# Tuning a minibinder against cytochrome c

The target is cytochrome c from Anaerobacillus.

Target sequence: MKKAIILIASSLFLVACNSEAATLRENETITLFNKNCAGCHGLELNGTGLASGIRGLKKNDILHSIINGDEGMEANILTGENAERVATWVSKQK

Starting binder: SSDEPVATVTIGGKEYEVFESKITQALGLRSKEDPNNAFEAWLDDGNLVIKPMAFKDGKAPMVDFKFSPEDLEKLQKLIEELLQ

In silico complex, binder last:
Amino acid sequence: MKKAIILIASSLFLVACNSEAATLRENETITLFNKNCAGCHGLELNGTGLASGIRGLKKNDILHSIINGDEGMEANILTGENAERVATWVSKQK
Amino acid sequence: SSDEPVATVTIGGKEYEVFESKITQALGLRSKEDPNNAFEAWLDDGNLVIKPMAFKDGKAPMVDFKFSPEDLEKLQKLIEELLQ
């Protein structure tokens, strides 16, 4: 298996040890979103071919979907405080 | 906005445009040859996580890849040698 190997970005990140645009910031809530949500809803929350955009939604509607699921979305993707934090964070992205 | 790439990288002889999302503090990599061939990258506990965006068969990958910067350099060098 020689061709489809993941070689992205390590040199880019290392080269960009400058404080500029290549810096990725650690944020627990955003990390939870990226890990559990962004693959379907997109890194810009505008949706993908897999799921709709989620900008402009209200926190309680987002939390309800996270806990109970929605069409095409599994229930309990996150629970408890983590679900609350992600729902709050998403609701603030216009 | 994420409409302007911040860099271009070459992986396996193919060019990828690198886009930054300030909202999710992540990078998106999109193949110039096939814009539907894309990856996401972010930091998790100081490690670079790379996740394919290709959920085209209806199931997301269950495992993200995590690499330290040192491991990425080693892996890159090894693969370059193998692909020559």
């Amino acid at each position: 298996m020689k061709k489809a190997i993941i070689l992205i970005a390590s040199s880019l990140f290392l080269v960009a040890c400058n404080s500029e645009a290549a810096t990725l910031r650690e944020n627990e809530t955003i990390t939870l979103f990226n890990k559990n949500c962004a693959g379907c809803h997109g890194l810009e929350l505008n949706g993908t071919g897999l799921a709709s955009g989620i900008r402009g939604l209200k926190k309680n509607d987002i939390l309800h979907s996270i806990i109970n699921g929605d069409e095409g979305m599994e229930a309990n993707i996150l629970t408890g405080e983590n679900a609350e934090r992600v729902a709050t964070w998403v609701s603030k992205q216009k | 906005s994420s409409d302007e790439p911040v860099a271009t990288v070459t992986i396996g002889g193919k060019e990828y445009e690198v886009f930054e999302s300030k909202i999710t503090q992540a990078l998106g990599l999109r193949s110039k040859e096939d814009p539907n061939n894309a990856f996401e990258a972010w930091l998790d506990d100081g490690n670079l996580v790379i996740k394919p965006m290709a959920f085209k068969d209806g199931k997301a990958p269950m495992v993200d890849f995590k690499f330290s910067p040192e491991d990425l350099e080693k892996l890159q060098k090894l693969i370059e040698e193998l692909l020559q």

All structures and binding effects here are computed predictions, not laboratory measurements.

## Strand 4 and the loops

Problem: The starting binder has no reliably modelled position on the target, so W42, on its fourth strand, has no known partners. What does W42->F do?

Solution: Predicted binding is far stronger, and this design becomes the current lead. F42 lies against N34 and K35 in a target helix. The smaller ring probably fits their side chains more easily than tryptophan.

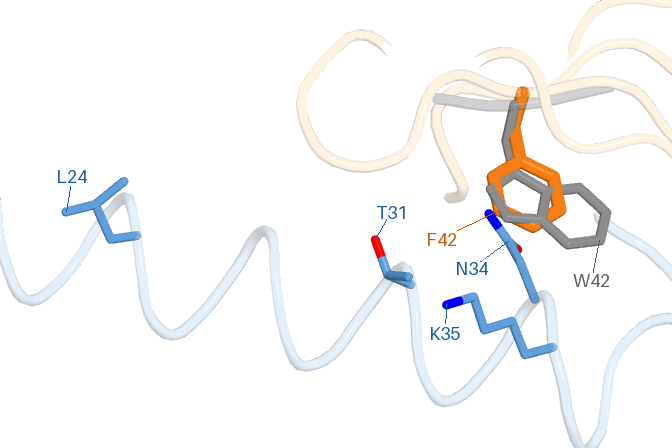
W42->F near target T31, N34 and K35, with the old side chain gray, the new one orange and target residues blue. Throughout, dashed lines are the polar contacts of just the one model drawn; a bond that most other predictions lack is treated as absent in the text.

Problem: Binder loop residue M53 rests on target G39 and L43. How does M53->S fare?

Solution: Predicted affinity drops sharply, so methionine stays. Serine only grazes target A38 and G39, and seems too short and polar to cover the leucine.

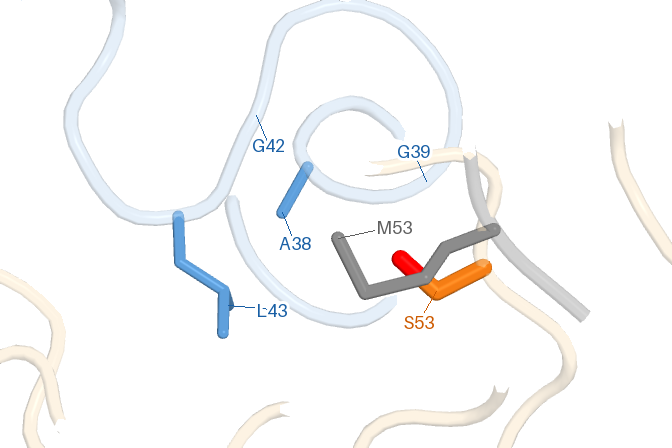
M53->S beside target A38, G39 and L43.

Problem: This round pairs two loop swaps, I23->L and D57->E. I23 touches target W89 and Q93, while D57 has no lasting partner. What happens?

Solution: Predicted affinity increases, and both swaps join the current lead. L23 keeps target W89 and trades Q93 for E44, while E57 remains uninvolved. Leucine's shape may suit this spot better, though neither swap is tested alone.

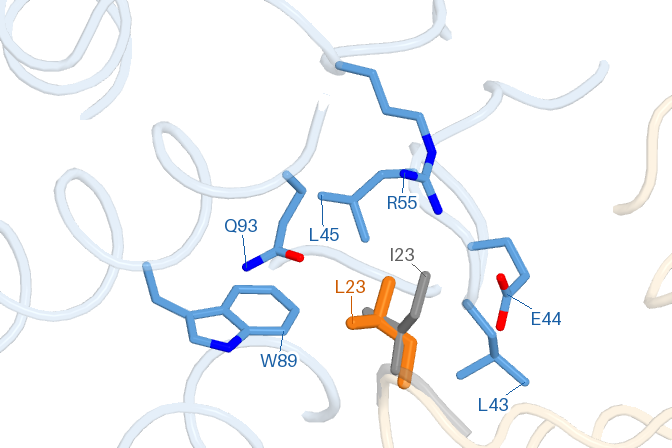
I23->L among target E44, W89 and Q93.

Problem: In a binder loop, F55 makes a backbone-to-backbone hydrogen bond with target G49. What follows from F55->S?

Solution: Predicted binding is weaker, and the swap is dropped. The bond survives, so the contacts leave the loss unexplained. The ring might help shape the loop.

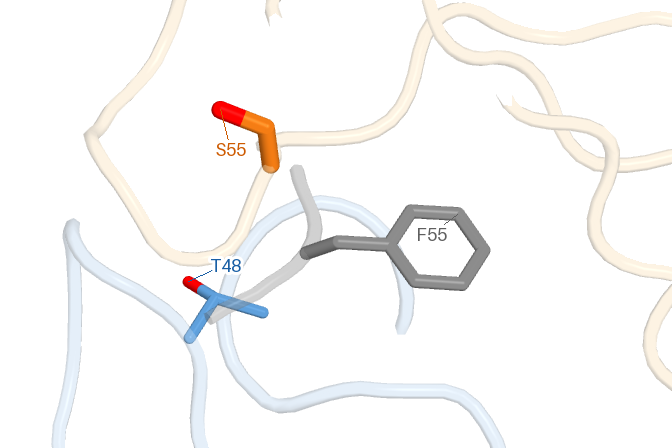
F55->S near target T48.

Problem: Binder K22 brushes target E44, and L23 sits against target E44 and W89. What do K22->E and L23->F do together?

Solution: Predicted affinity is much lower, and neither is kept. E22 gains a backbone hydrogen bond to target E44 but puts two negative charges close together. F23 leaves W89 for target L45, R55 and Q93 while still touching E44, and binder T24 loses its hydrogen bonds to target N34 and L43. Repulsion, bulk or both could be responsible.

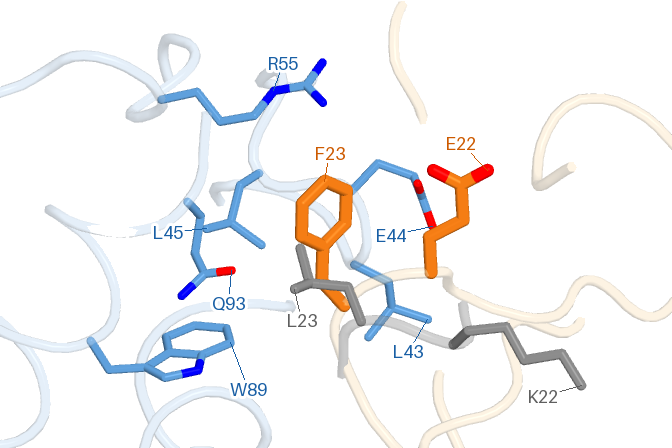
K22->E and L23->F around target E44, L45, R55 and W89.

Problem: Binder K51, on strand 5, leans on target K35, and M53 covers target G39 and L43. Binder A54 bonds backbone to backbone with target G39 and nestles against T48 and L50. How do K51->W, M53->I and A54->E fare?

Solution: Predicted binding weakens greatly, leaving the current lead in place. W51 still meets target K35, but I53 loses L43, E54 only skims G39, and binder F55 loses its bond to target G49. Glutamate may be too large and charged for alanine's niche, though the swaps cannot be separated.

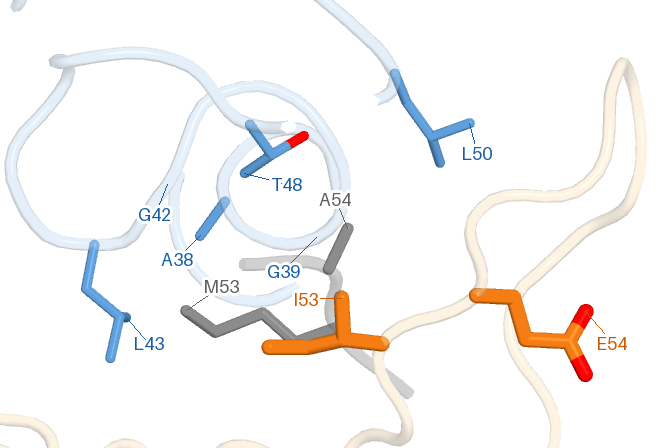
M53->I and A54->E near target G39, L43, T48 and L50.

## Around target L43 and E44

Problem: Binder S21, on strand 2, touches target L43 and E44, hydrogen bonding to the backbone of L43 and to E44. What comes of S21->V?

Solution: Predicted affinity falls steeply, and serine stays. The variant has no trustworthy docked position. Valine lacks a hydroxyl, which suggests that serine's hydrogen bonds help anchor the binder.

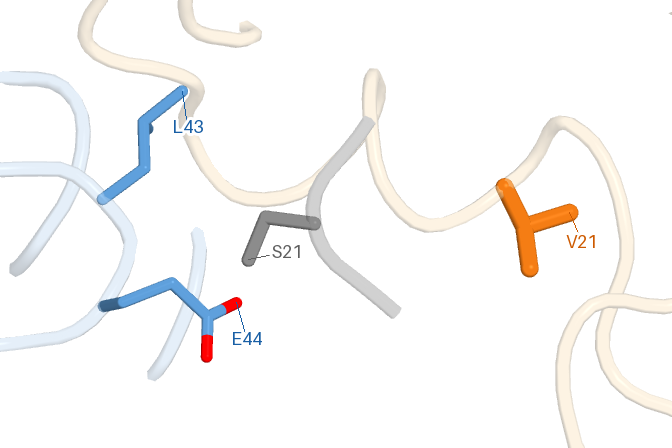
S21->V beside target L43 and E44, with the variant laid onto the earlier design's pose.

Problem: Binder K22 lightly contacts target E44. Its loop neighbor T24 sits among target F33, L43 and W89, bonding through its own backbone to N34 and also to the backbone of L43. What about K22->N with T24->V?

Solution: Predicted affinity decreases, so both are discarded. N22 brushes target E44 as lysine did. V24 keeps the packing and the N34 bond but loses the bond to L43. Valine is shaped like threonine, making the missing hydroxyl a likely, though not isolated, cause.

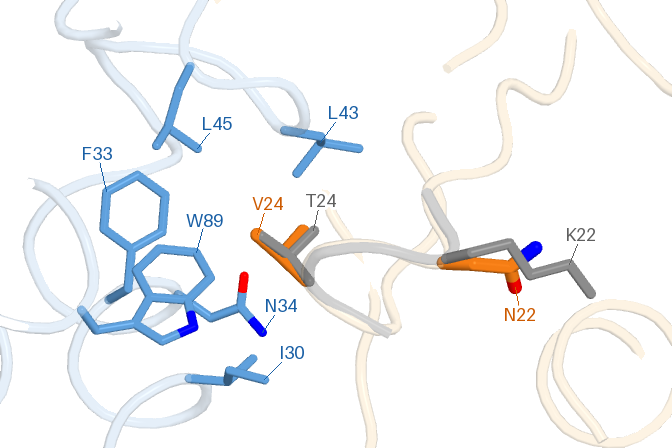
K22->N and T24->V with target F33, N34, L43 and W89.

Problem: Binder A26, on strand 3, and E40, on strand 4, both touch target L43. What is the effect of A26->H and E40->K?

Solution: Predicted binding is far weaker, and the current lead stands. The complex can no longer be modelled reliably. Histidine may crowd the leucine, or the reversed charge may be unwelcome.

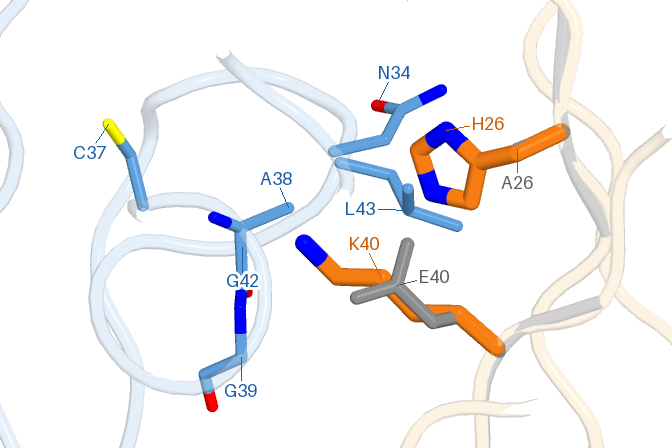
A26->H and E40->K near target A38, G39 and L43, with the variant laid onto the earlier design's pose.

Problem: Binder L27, on strand 3, makes only glancing contact with target L43. Does L27->F change anything?

Solution: Predicted affinity is essentially unchanged, and leucine stays. F27 is just as peripheral, so its ring presumably adds little. Binder Q25 gains a hydrogen bond to target N27, without evident benefit.

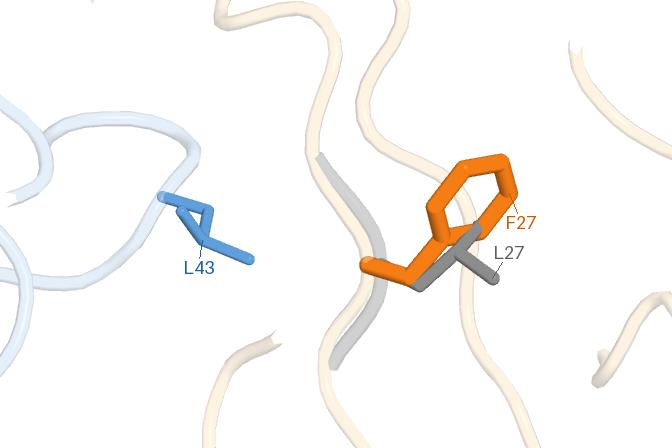
L27->F near target L43.

## Facing the target's loop and helix

Problem: Binder F55 holds its backbone bond to target G49, while K59, also in a loop, grazes target G49 and L50. How do F55->Y and K59->H fare?

Solution: Predicted affinity is lower, and neither carries forward. Both new residues lack steady contact with the target. Binder Q25 gains target N27 and I30, but binder S21 and T24 lose packing against target E44 and W89, respectively. The loop may have loosened its grip.

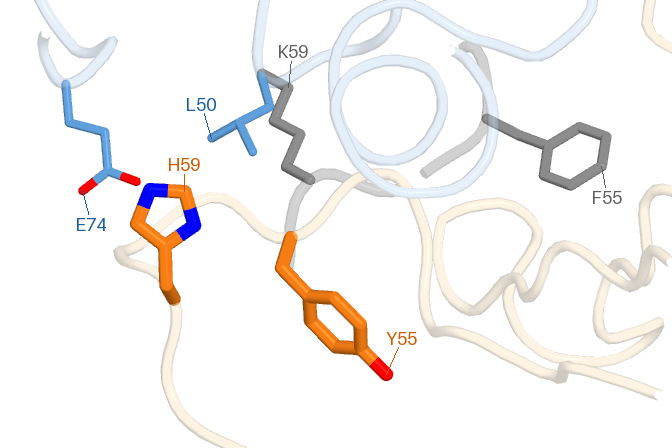
F55->Y and K59->H near target L50 and E74, with the old binder laid onto the new pose.

Problem: Binder S21 hydrogen bonds to target L43 and E44. On strand 4, binder D44 touches target T31 and forms a salt bridge with K35. What do S21->K and D44->E bring?

Solution: Predicted binding is much weaker, so both are rejected. No dependable pose emerges. Lysine could in principle pair with target E44, and glutamate keeps aspartate's charge, but either may be too long for its site.

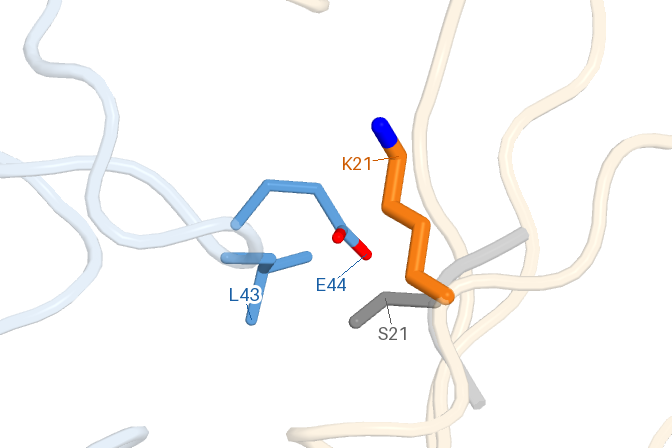
S21->K beside target L43 and E44.

Problem: Binder F42 lies against target N34 and K35. What happens when F42->W restores the original residue?

Solution: Predicted affinity decreases, and phenylalanine stays. W42 touches the same residues and binder M53 gains target G42, but binder D44 loses target T31. The larger ring may nudge the strand away from the helix, consistent with the first round.

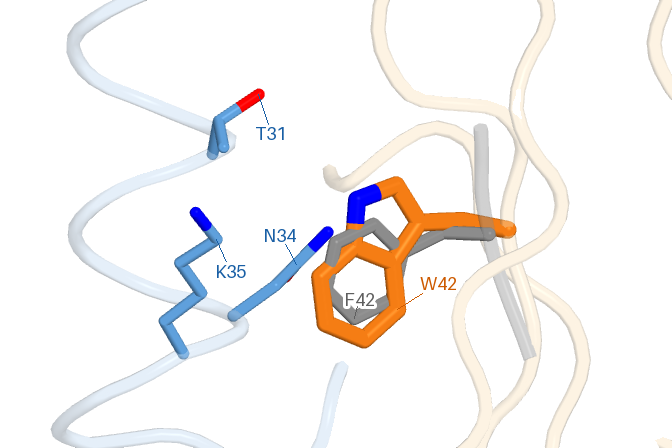
F42->W against target T31, N34 and K35.

Problem: Binder P52, on strand 5, skims target G39, and F55 bonds to target G49. What results from P52->E with F55->Y?

Solution: Predicted binding weakens markedly, and the pair is dropped. The binder shifts, with E52 meeting target M1 and Y55 only brushing target G39, T48 and L50. Binder K51 loses target K35, and binder A54 loses target T48. Proline's rigidity may help hold this segment, but tyrosine could share the blame.

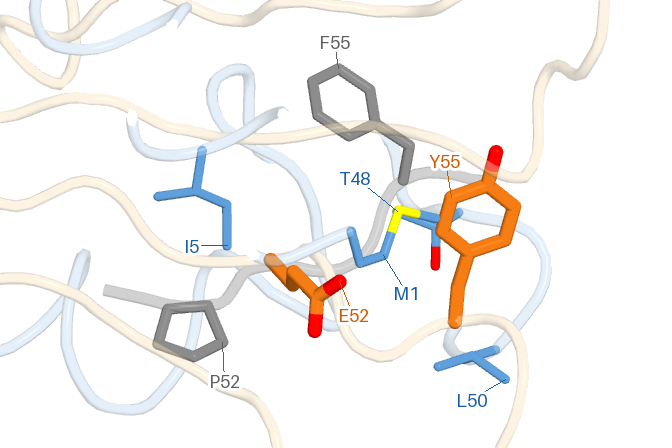
P52->E and F55->Y near target M1, T48 and L50, with the old binder laid onto the new pose.

Problem: Binder D44 meets target T31 and pairs its charge with K35, while binder K59 grazes target G49 and L50. What do D44->Q and K59->I do?

Solution: Predicted affinity is far lower, and the current lead holds. Neither new residue has a stable partner. The binder moves, bringing its S2 and D3 onto the target and costing its T24 the bonds to target N34 and L43. Neutral glutamine cannot form the salt bridge, a plausible cause, though K59->I may contribute.

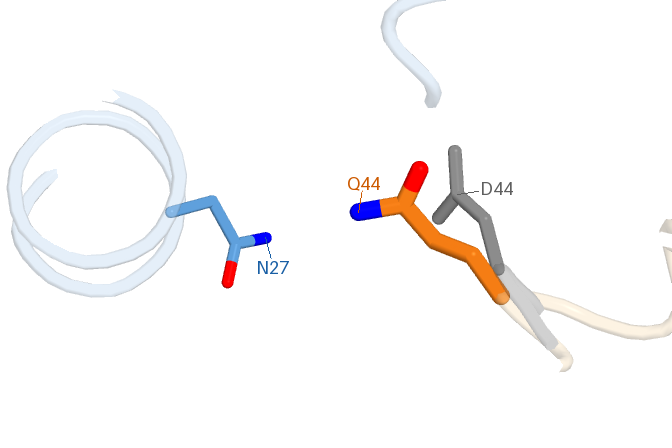
D44->Q near target N27, with the old binder laid onto the new pose.

Problem: Binder E40 touches target L43, F55 bonds to target G49, and loop residue A60 has no regular partner. How do E40->F, F55->S and A60->L fare together?

Solution: Predicted binding is stronger, and all three enter the current lead. F40 spreads across target N34, A38, G39 and L43, L60 reaches target L50, and S55 keeps the backbone bond. Binder Q25 gains target N27 and I30, while binder S21 and T24 give up packing against target E44 and W89. F55->S alone lowered predicted affinity, so the added nonpolar contact from F40, L60 or both probably supplies the gain.

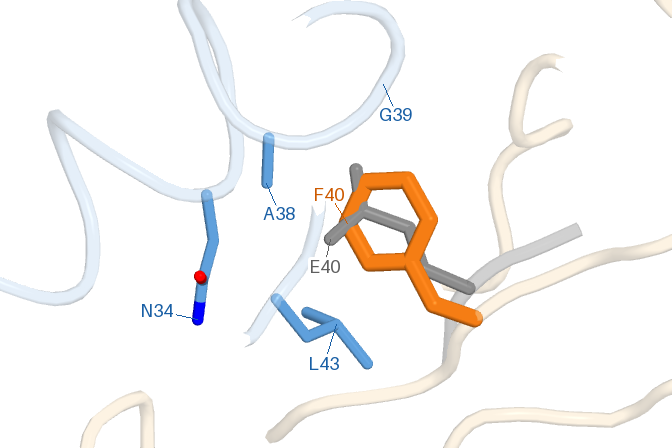
E40->F over target N34, A38, G39 and L43.

Problem: Binder S21 hydrogen bonds to target L43 and E44, F40 covers target N34, A38, G39 and L43, and loop residue K56 brushes target G49. What follows from S21->P, F40->Y and K56->I?

Solution: Predicted affinity decreases sharply, and none is kept. Y40 adds hydrogen bonds to the target backbone at N34 and G39, and I56 bonds backbone to backbone with target G49. However, P21 touches target L43 and E44 without bonding, binder L23 loses target W89, and binder T24 loses its bond to target N34. Losing serine is a likely culprit, given the other swaps there, but this round does not isolate it.

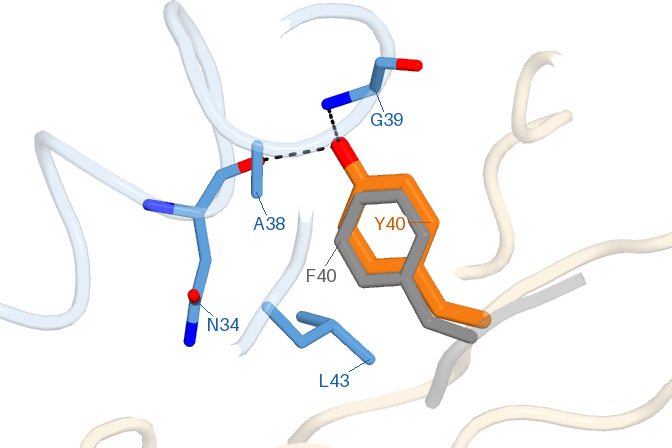
F40->Y over target N34, A38, G39 and L43.

## What this target wants

The best design comes from round 16 and carries I23->L, E40->F, W42->F, F55->S, D57->E and A60->L. Its predicted binding is far stronger than the start's, with a confidently modelled interface.

Final binder: SSDEPVATVTIGGKEYEVFESKLTQALGLRSKEDPNNAFFAFLDDGNLVIKPMASKEGKLPMVDFKFSPEDLEKLQKLIEELLQ

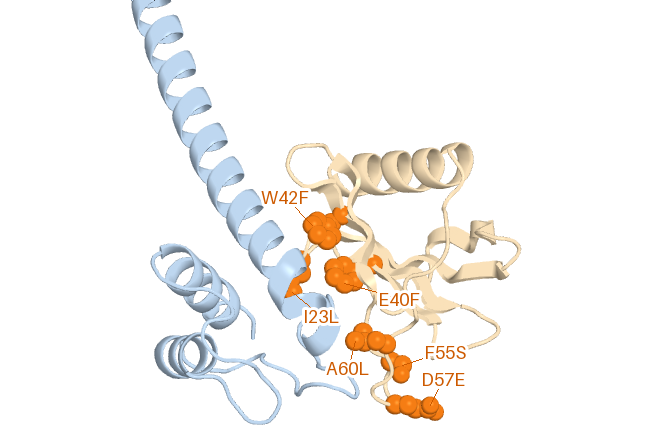
The whole final complex, with the target pale blue, the binder pale orange and side chains that differ from the start as orange spheres.

Around target L43, the predictions favor small hydroxyl side chains that bond to its backbone, binder S21 and T24, with nonpolar cover from binder A26 and M53. Binder L23 lies alongside, against target E44 and W89.

Along the target helix, they favor phenylalanine over tryptophan at binder position 42, with binder D44 forming a salt bridge to target K35. Binder F40 extends the cover to target A38 and G39, though its benefit is seen only alongside other swaps.

At target G39 and G49, the favored design makes backbone bonds through binder positions 54 and 55, with small A54 and nonpolar L60 against target L50. Serine at 55 is tolerated in that combination rather than preferred.

The predictions argue against replacing binder S21 or shrinking M53 to serine. Less certainly, since these swaps came in groups, they discourage bulk at binder positions 23, 26 and 54, negative charge near target E44, tyrosine at 55, and changes to binder T24, D44 or P52. New hydrogen bonds are no guarantee of higher predicted affinity when established ones are lost.